Q: A negatively charged aspartate sits on one strand of this target, the DipZ thioredoxin-like C-terminal domain-containing protein from Roseovarius. The binder is a 74-residue minibinder.

Target sequence: MTQLTNSQQVLGPYAYYTKLGTLIVRANAGNVTLEVLADQVGNIWITDQVFSKDGVHKIDVSNSTIRLTPAGGAEFSFLAG

Starting binder: SDLEEELKKNGKLSAAMIIKFVRRRLGLGEEDEDGRKKYRAALKKIIKLREKFQQNKITPEEFVEEADKIIDEA

Modelled complex:
């Protein structure tokens, strides 16, 4: 049984061989924002996508640290590997 | 280029693609503080350029051309 969360998660860093992860979104009239860490020292994050609909998505996480932020009642589940 | 091909194929420009593009072109030398400054400066400019692309203000070809200029000037 997949458990969804309504809390921000910082995930990774993922190795080069961990190619895709599976993101499950239940939007609930809100959204889930996916960000990728571009520079750890400067704390620079790039918004990759904003998910505003229910769905299942494959996210390339190789060599990446990501951040998933639910808002407006949204929930998500993420599993890499 | 690989970036141009990915843009045409996907119609999207993922954050991972930008990060990989900048890292590949500028390198990320652990010992080189000037290199890290160039990387961060180029990255900030390309992030703004990506926003224009995603707002449909520039074409994929224009994005690649401007991104290359940013890298070459870094």
């Amino acid at each position: 049984m997949t458990q969804l969360t309504n809390s921000q998660q910082v995930l990774g860093p993922y190795a080069y061989y961990t190619k895709l992860g599976t993101l499950i979104v239940r939007a609930n009239a809100g959204n889930v924002t996916l960000e990728v860490l571009a520079d750890q020292v400067g704390n620079i994050w790039i918004t990759d996508q904003v998910f505003s609909k229910d769905g299942v998505h494959k996210i390339d996480v190789s060599n990446s640290t990501i951040r998933l932020t639910p808002a407006g009642g949204a929930e998500f589940s993420f599993l890499a590997g | 280029s690989d970036l141009e091909e990915e843009l045409k194929k996907n119609g999207k420009l993922s954050a991972a693609m930008i990060i990989k593009f900048v890292r590949r072109r500028l390198g990320l030398g652990e010992e080189d503080e000037d290199g890290r400054k160039k990387y961060r400066a180029a990255l900030k400019k390309i992030i703004k350029l990506r926003e224009k692309f995603q707002q449909n203000k520039i074409t994929p070809e224009e994005f690649v051309e401007e991104a290359d200029k940013i890298i070459d000037e870094a």

How are edits judged?

A: Each mutant is made from the working design, the best so far, and compared with it. All structures and binding effects here come from computation, not measurement.

Q: What do the binder edits Ala15Gln and Tyr39Trp do?

A: Predicted binding is reduced. Both enlarge side chains, in helices 2 and 3 respectively, but neither the start nor the mutant docks reliably, so contacts cannot explain why.

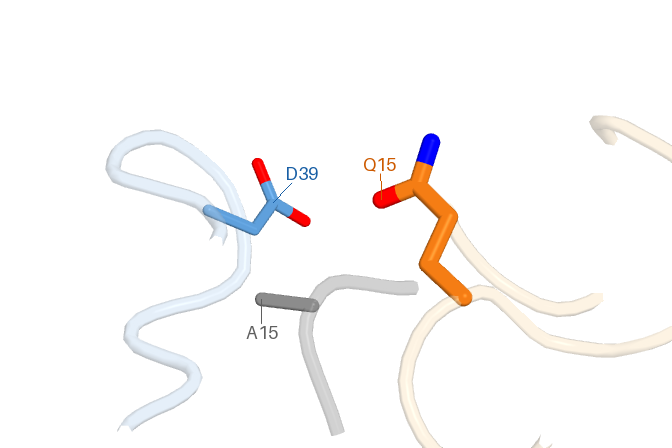
Ala15Gln near target Asp39, with the old binder overlaid on the new pose, the old side chain gray, the new one orange and target residues blue. The close-ups each come from a single predicted structure, whose polar contacts are dashed; the discussion ignores those that don't recur across predictions.

Q: And Lys12Asp, in a loop, with Ile19Phe in helix 2?

A: Predicted affinity falls. One edit reverses a charge and the other adds a ring, but the binder's placement remains too uncertain to interpret.

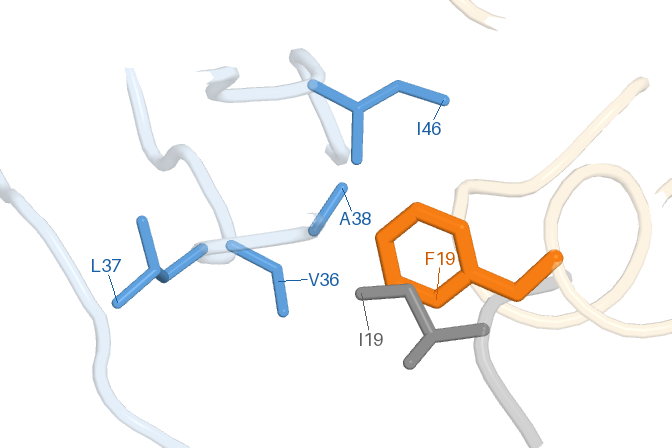
Ile19Phe beside target Val36, Leu37, Ala38 and Ile46.

Q: What about Lys20Arg in helix 2 and Ile71Val in helix 4?

A: They are predicted to stabilize the complex greatly, and both enter the working design. A defined pose emerges in which binder Arg20 forms a salt bridge with target Asp60, hydrogen-bonds to the Ser62 backbone and rests against Ser62 and Asn63. Binder Val71 makes no lasting contact, so arginine is the likelier cause. Its flat guanidinium group keeps lysine's charge while spreading hydrogen-bond donors toward several partners.

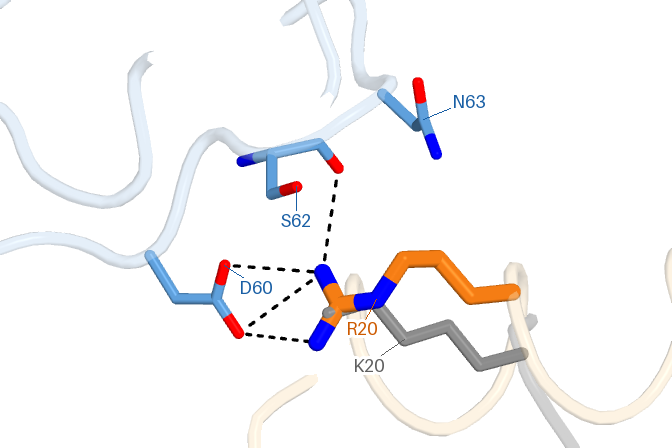
Lys20Arg with target Asp60, Ser62 and Asn63.

Q: How does Arg20Thr fare with the loop edit Glu30Tyr?

A: Predicted affinity falls sharply. Short, neutral threonine loses all of arginine's contacts, and position 30 engages the target neither before nor after. Binder Ser14 and Ala16 also release target Asp60. New packing on target Ile46 and Asp39 apparently cannot compensate.

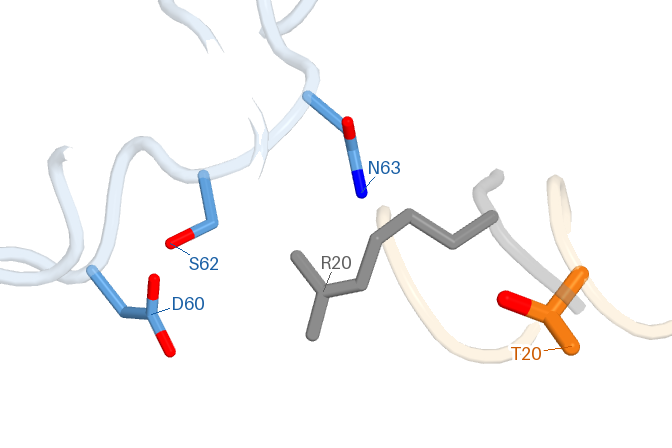
Arg20Thr with target Asp60, Ser62 and Asn63.

Q: And Leu43Ile with Arg50Phe, both in helix 3?

A: Predicted binding is essentially unchanged, so the working design stays. Ile43 settles against target Ala38, which leucine only grazes. Phe50 trades arginine's bonds to target Thr47 and Asp48 for packing on Ile46. Binder Gln54 takes over the backbone hydrogen bonds, while binder Arg40 loses its salt bridge to target Asp39. Gains and losses may cancel.

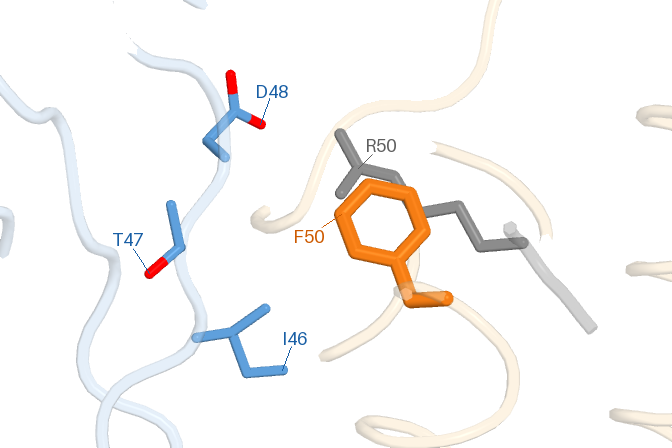
Arg50Phe beside target Ile46, Thr47 and Asp48.

Q: What if Arg20Thr comes with Tyr39Met?

A: The pair is predicted to destabilize the complex severely, and no reliable pose remains. It removes both arginine's network and the tyrosine that leans on target Ala38 and hydrogen-bonds to its backbone. Two large losses now share Arg20Thr, which implicates that edit without isolating it.

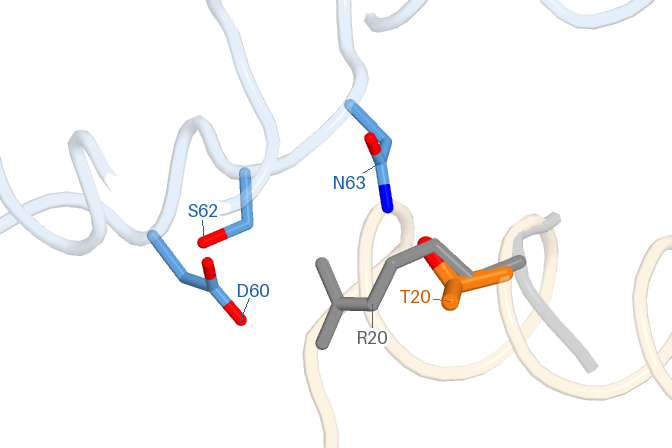
Arg20Thr near target Asp60, Ser62 and Asn63.

Q: What comes of Asn10Phe in helix 1 and Gly29Asp in a loop?

A: Predicted binding is improved, and both edits carry forward. Asn10 has no stable partner, whereas Phe10 lies against target Leu20 and Asp60, plausibly burying the leucine's nonpolar surface. Asp29 stays off the target, though an indirect effect is possible. Binder Ser14 also gains packing on target Asp60, and binder Arg36 now pairs with target Asp39 and rests on Val41.

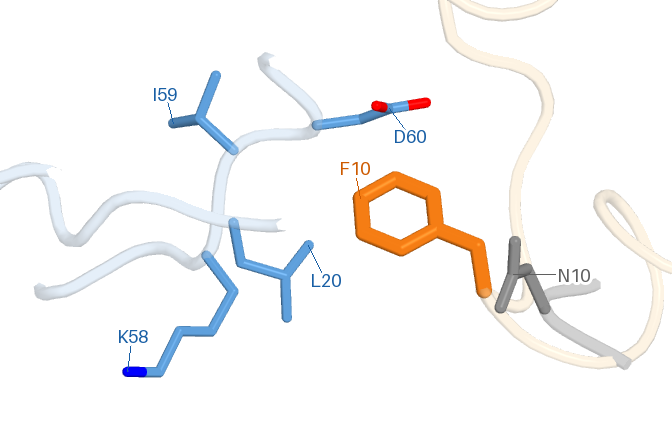
Asn10Phe among target Leu20, Lys58, Ile59 and Asp60.

Q: And Phe10Met with Arg36Met in helix 3?

A: Predicted affinity falls steeply. Flexible Met10 does not reproduce the ring's packing, and uncharged Met36 only brushes target Asp39, without the salt bridge or the Val41 contact. Either loss could be responsible.

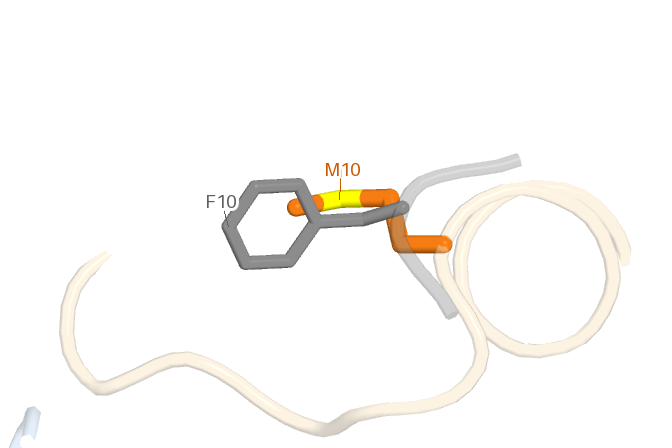
Phe10Met, with the old binder overlaid on the new pose and no target residue near enough to draw.

Q: How about Lys12Leu and Glu30Ala?

A: They are predicted to destabilize the complex. Leu12 loses lysine's faint contact with target Gln49 and Lys58. Glu30 now rests on target Val41 in the working design, and alanine hardly reaches it. Binder Ser14 also stops packing on target Asp60, so small losses may add up.

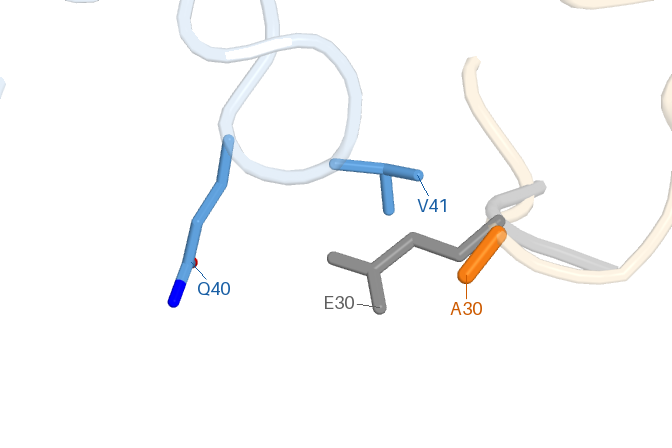
Glu30Ala near target Gln40 and Val41.

Q: What do Arg23Leu, in helix 2, and Glu30Phe do?

A: Predicted binding is reduced. Leu23 gives up a glancing contact with target Asn63, and Phe30 lies on target Asp39 instead of Val41. The salt bridge from binder Arg36 to that aspartate disappears, perhaps crowded out by the ring, and binder Ile19 leaves target Ile46.

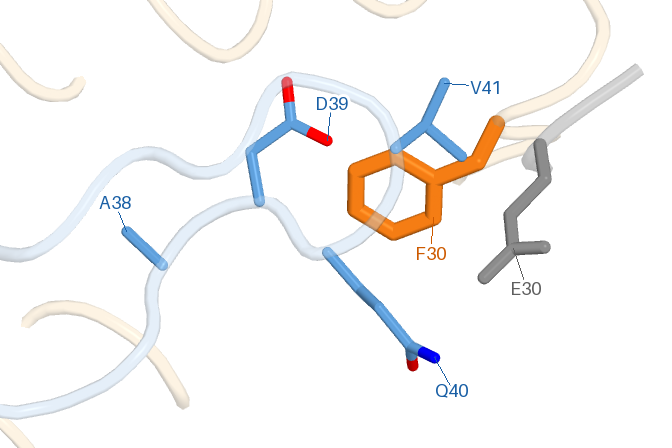
Glu30Phe beside target Ala38, Asp39, Gln40 and Val41.

Q: And Ala15Tyr with Arg36Gly?

A: Predicted affinity falls a long way, and the pose becomes uncertain. Ala15 nestles against target Val36, Ile46 and Asp48, its backbone hydrogen-bonded to Asp48, and tyrosine is probably too large there. Glycine also removes Arg36's salt bridge and may weaken helix 3.

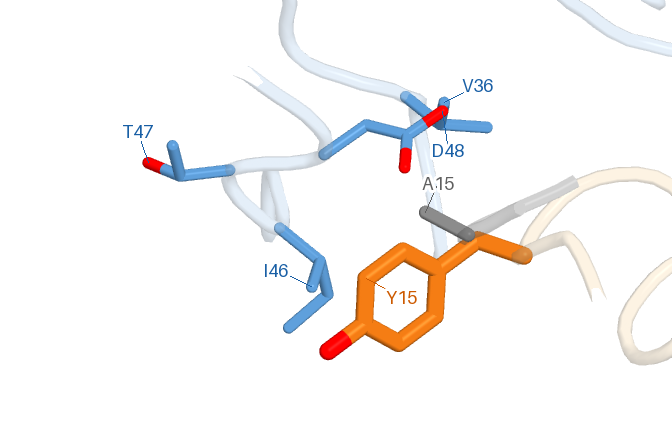
Ala15Tyr among target Val36, Ile46, Thr47 and Asp48.

Q: What happens with Phe10Ile and Tyr39Trp?

A: Predicted binding is greatly reduced. Ile10, like methionine, fails to hold target Leu20 and Asp60, suggesting that hydrophobicity alone is insufficient. Trp39 still touches target Ala38 but lacks tyrosine's hydrogen bond, and binder Arg36 loses its salt bridge.

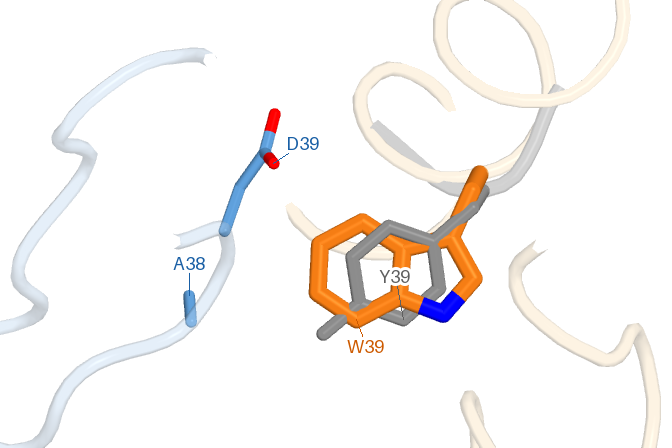
Tyr39Trp with target Ala38 and Asp39.

Q: And the loop edits Lys12Ile and Leu28Ala?

A: They are predicted to destabilize the complex strongly. The direct losses are marginal contacts, from Lys12 to target Gln49 and Lys58 and from Leu28 to target Ala38, and hardly explain so large an effect. Binder Ser14 and Leu43 also lose packing, so the loops may help position other residues.

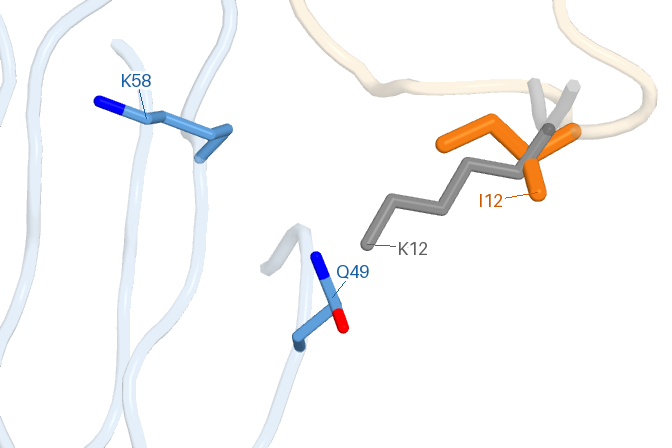
Lys12Ile near target Gln49 and Lys58.

Q: How do Lys12Arg and Arg40Leu, in helix 3, fare?

A: Predicted affinity rises, and both join the working design. Arg12 replaces lysine's faint contacts with a salt bridge to target Asp48, a hydrogen bond to its backbone and packing on Gln49, while binder Arg50 lets go of that aspartate. Leu40 exchanges a salt bridge with target Asp39 for packing on Asp39 and nonpolar Ile44. That trade may be affordable because binder Arg36 already pairs with the charge. Either edit could supply the gain.

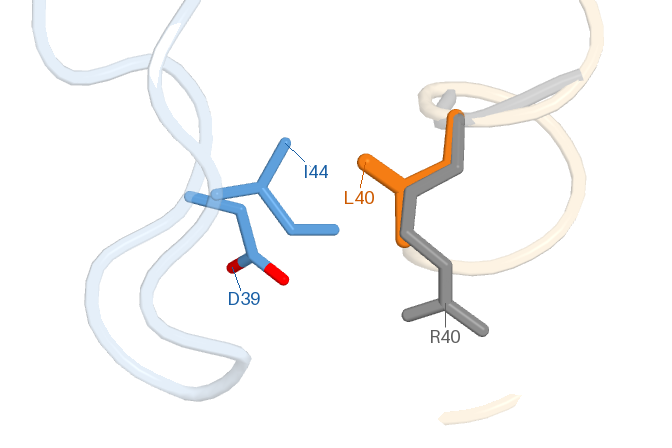
Arg40Leu beside target Asp39 and Ile44.

Q: What about Arg20His and Glu30Asp?

A: Predicted binding is sharply reduced. His20 keeps contacts with target Ser62 and Asn63 and adds a hydrogen bond to Ser64, but this mostly neutral ring forms no salt bridge with Asp60. The shorter Asp30 misses target Val41. Binder Phe10 also loses its packing, and Ser14 its hydrogen bond.

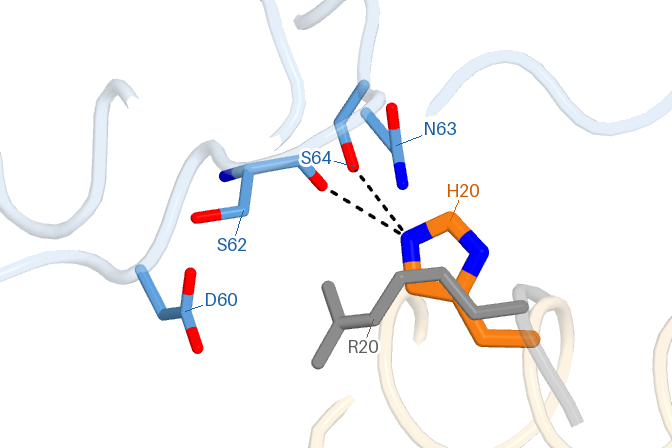
Arg20His with target Asp60, Ser62, Asn63 and Ser64.

Q: And Ala16Lys with Arg23Gln, both in helix 2?

A: Predicted affinity falls heavily. Ala16 sits against target Val36 and Asp60, whereas Lys16 makes a salt bridge to Asp60 and hydrogen bonds to Ser62. Yet binder Phe10 disengages and Ser14 loses its bond to target Asp60, so the long side chain may disrupt its neighbors. Gln23 drops only light contacts with target Leu37, Ala38 and Asn63.

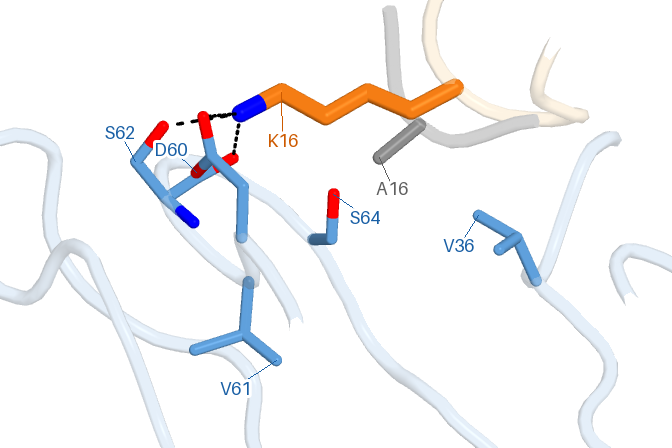
Ala16Lys among target Val36, Asp60, Val61, Ser62 and Ser64.

Q: What do Arg20Met and Leu40Ala do?

A: They are predicted to destabilize the complex greatly. Methionine is long but uncharged and keeps none of arginine's contacts, while Ala40 scarcely reaches target Asp39 and Ile44. The binder shifts, gaining some packing on target Ala38 and Asp39 but losing its Phe10 contacts and Ser14 hydrogen bond.

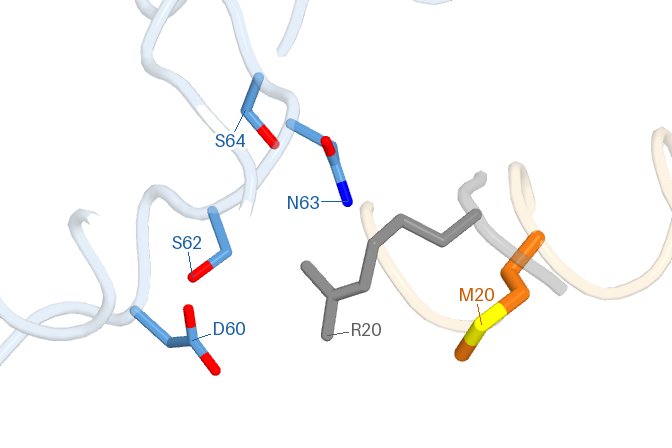
Arg20Met with target Asp60, Ser62, Asn63 and Ser64.

Q: Which design is best overall?

A: The one carrying Asn10Phe, Lys12Arg, Lys20Arg, Gly29Asp, Arg40Leu and Ile71Val. Its predicted binding is greatly improved over the start, and its interface is confidently modelled.

Its sequence is: SDLEEELKKFGRLSAAMIIRFVRRRLGLDEEDEDGRKKYLAALKKIIKLREKFQQNKITPEEFVEEADKIVDEA

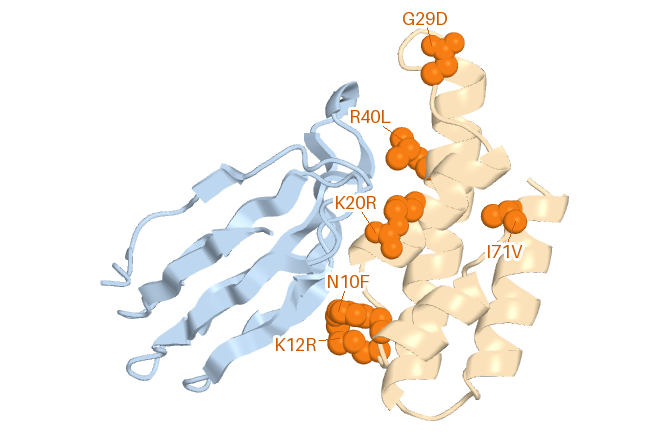
The whole final complex, with the target pale blue, the binder pale orange and side chains that differ from the start as orange spheres.

Q: So what does this target want from a binder?

A: The predictions favor an arginine for each of three target aspartates: binder Arg20 for Asp60, Arg12 for Asp48 and Arg36 for Asp39. Edits come in pairs, so individual roles are inferred, but position 20 has the strongest case: designs with lysine, threonine, histidine or methionine there all fare far worse.

Between the charges, the predictions favor close packing. Binder Ala15, Ala16 and Ile19 cover the patch around target Val36 and Ile46, with binder Leu43 and Ile47 also on that isoleucine. The binder's aromatic Phe10 meets target Leu20, its Leu40 meets target Ile44, and its Glu30 reaches target Val41. Binder Ser14 hydrogen-bonds to target Asp60, and binder Tyr39 and Arg50 to the target backbone at Ala38 and Thr47.

On the binder, the predictions argue against bulk at 15 and 16, methionine or isoleucine at 10, nonpolar residues at 12, and replacing Arg20, Arg36 or Tyr39. They also suggest that a new salt bridge is a poor bargain when it costs the existing contacts around target Asp60.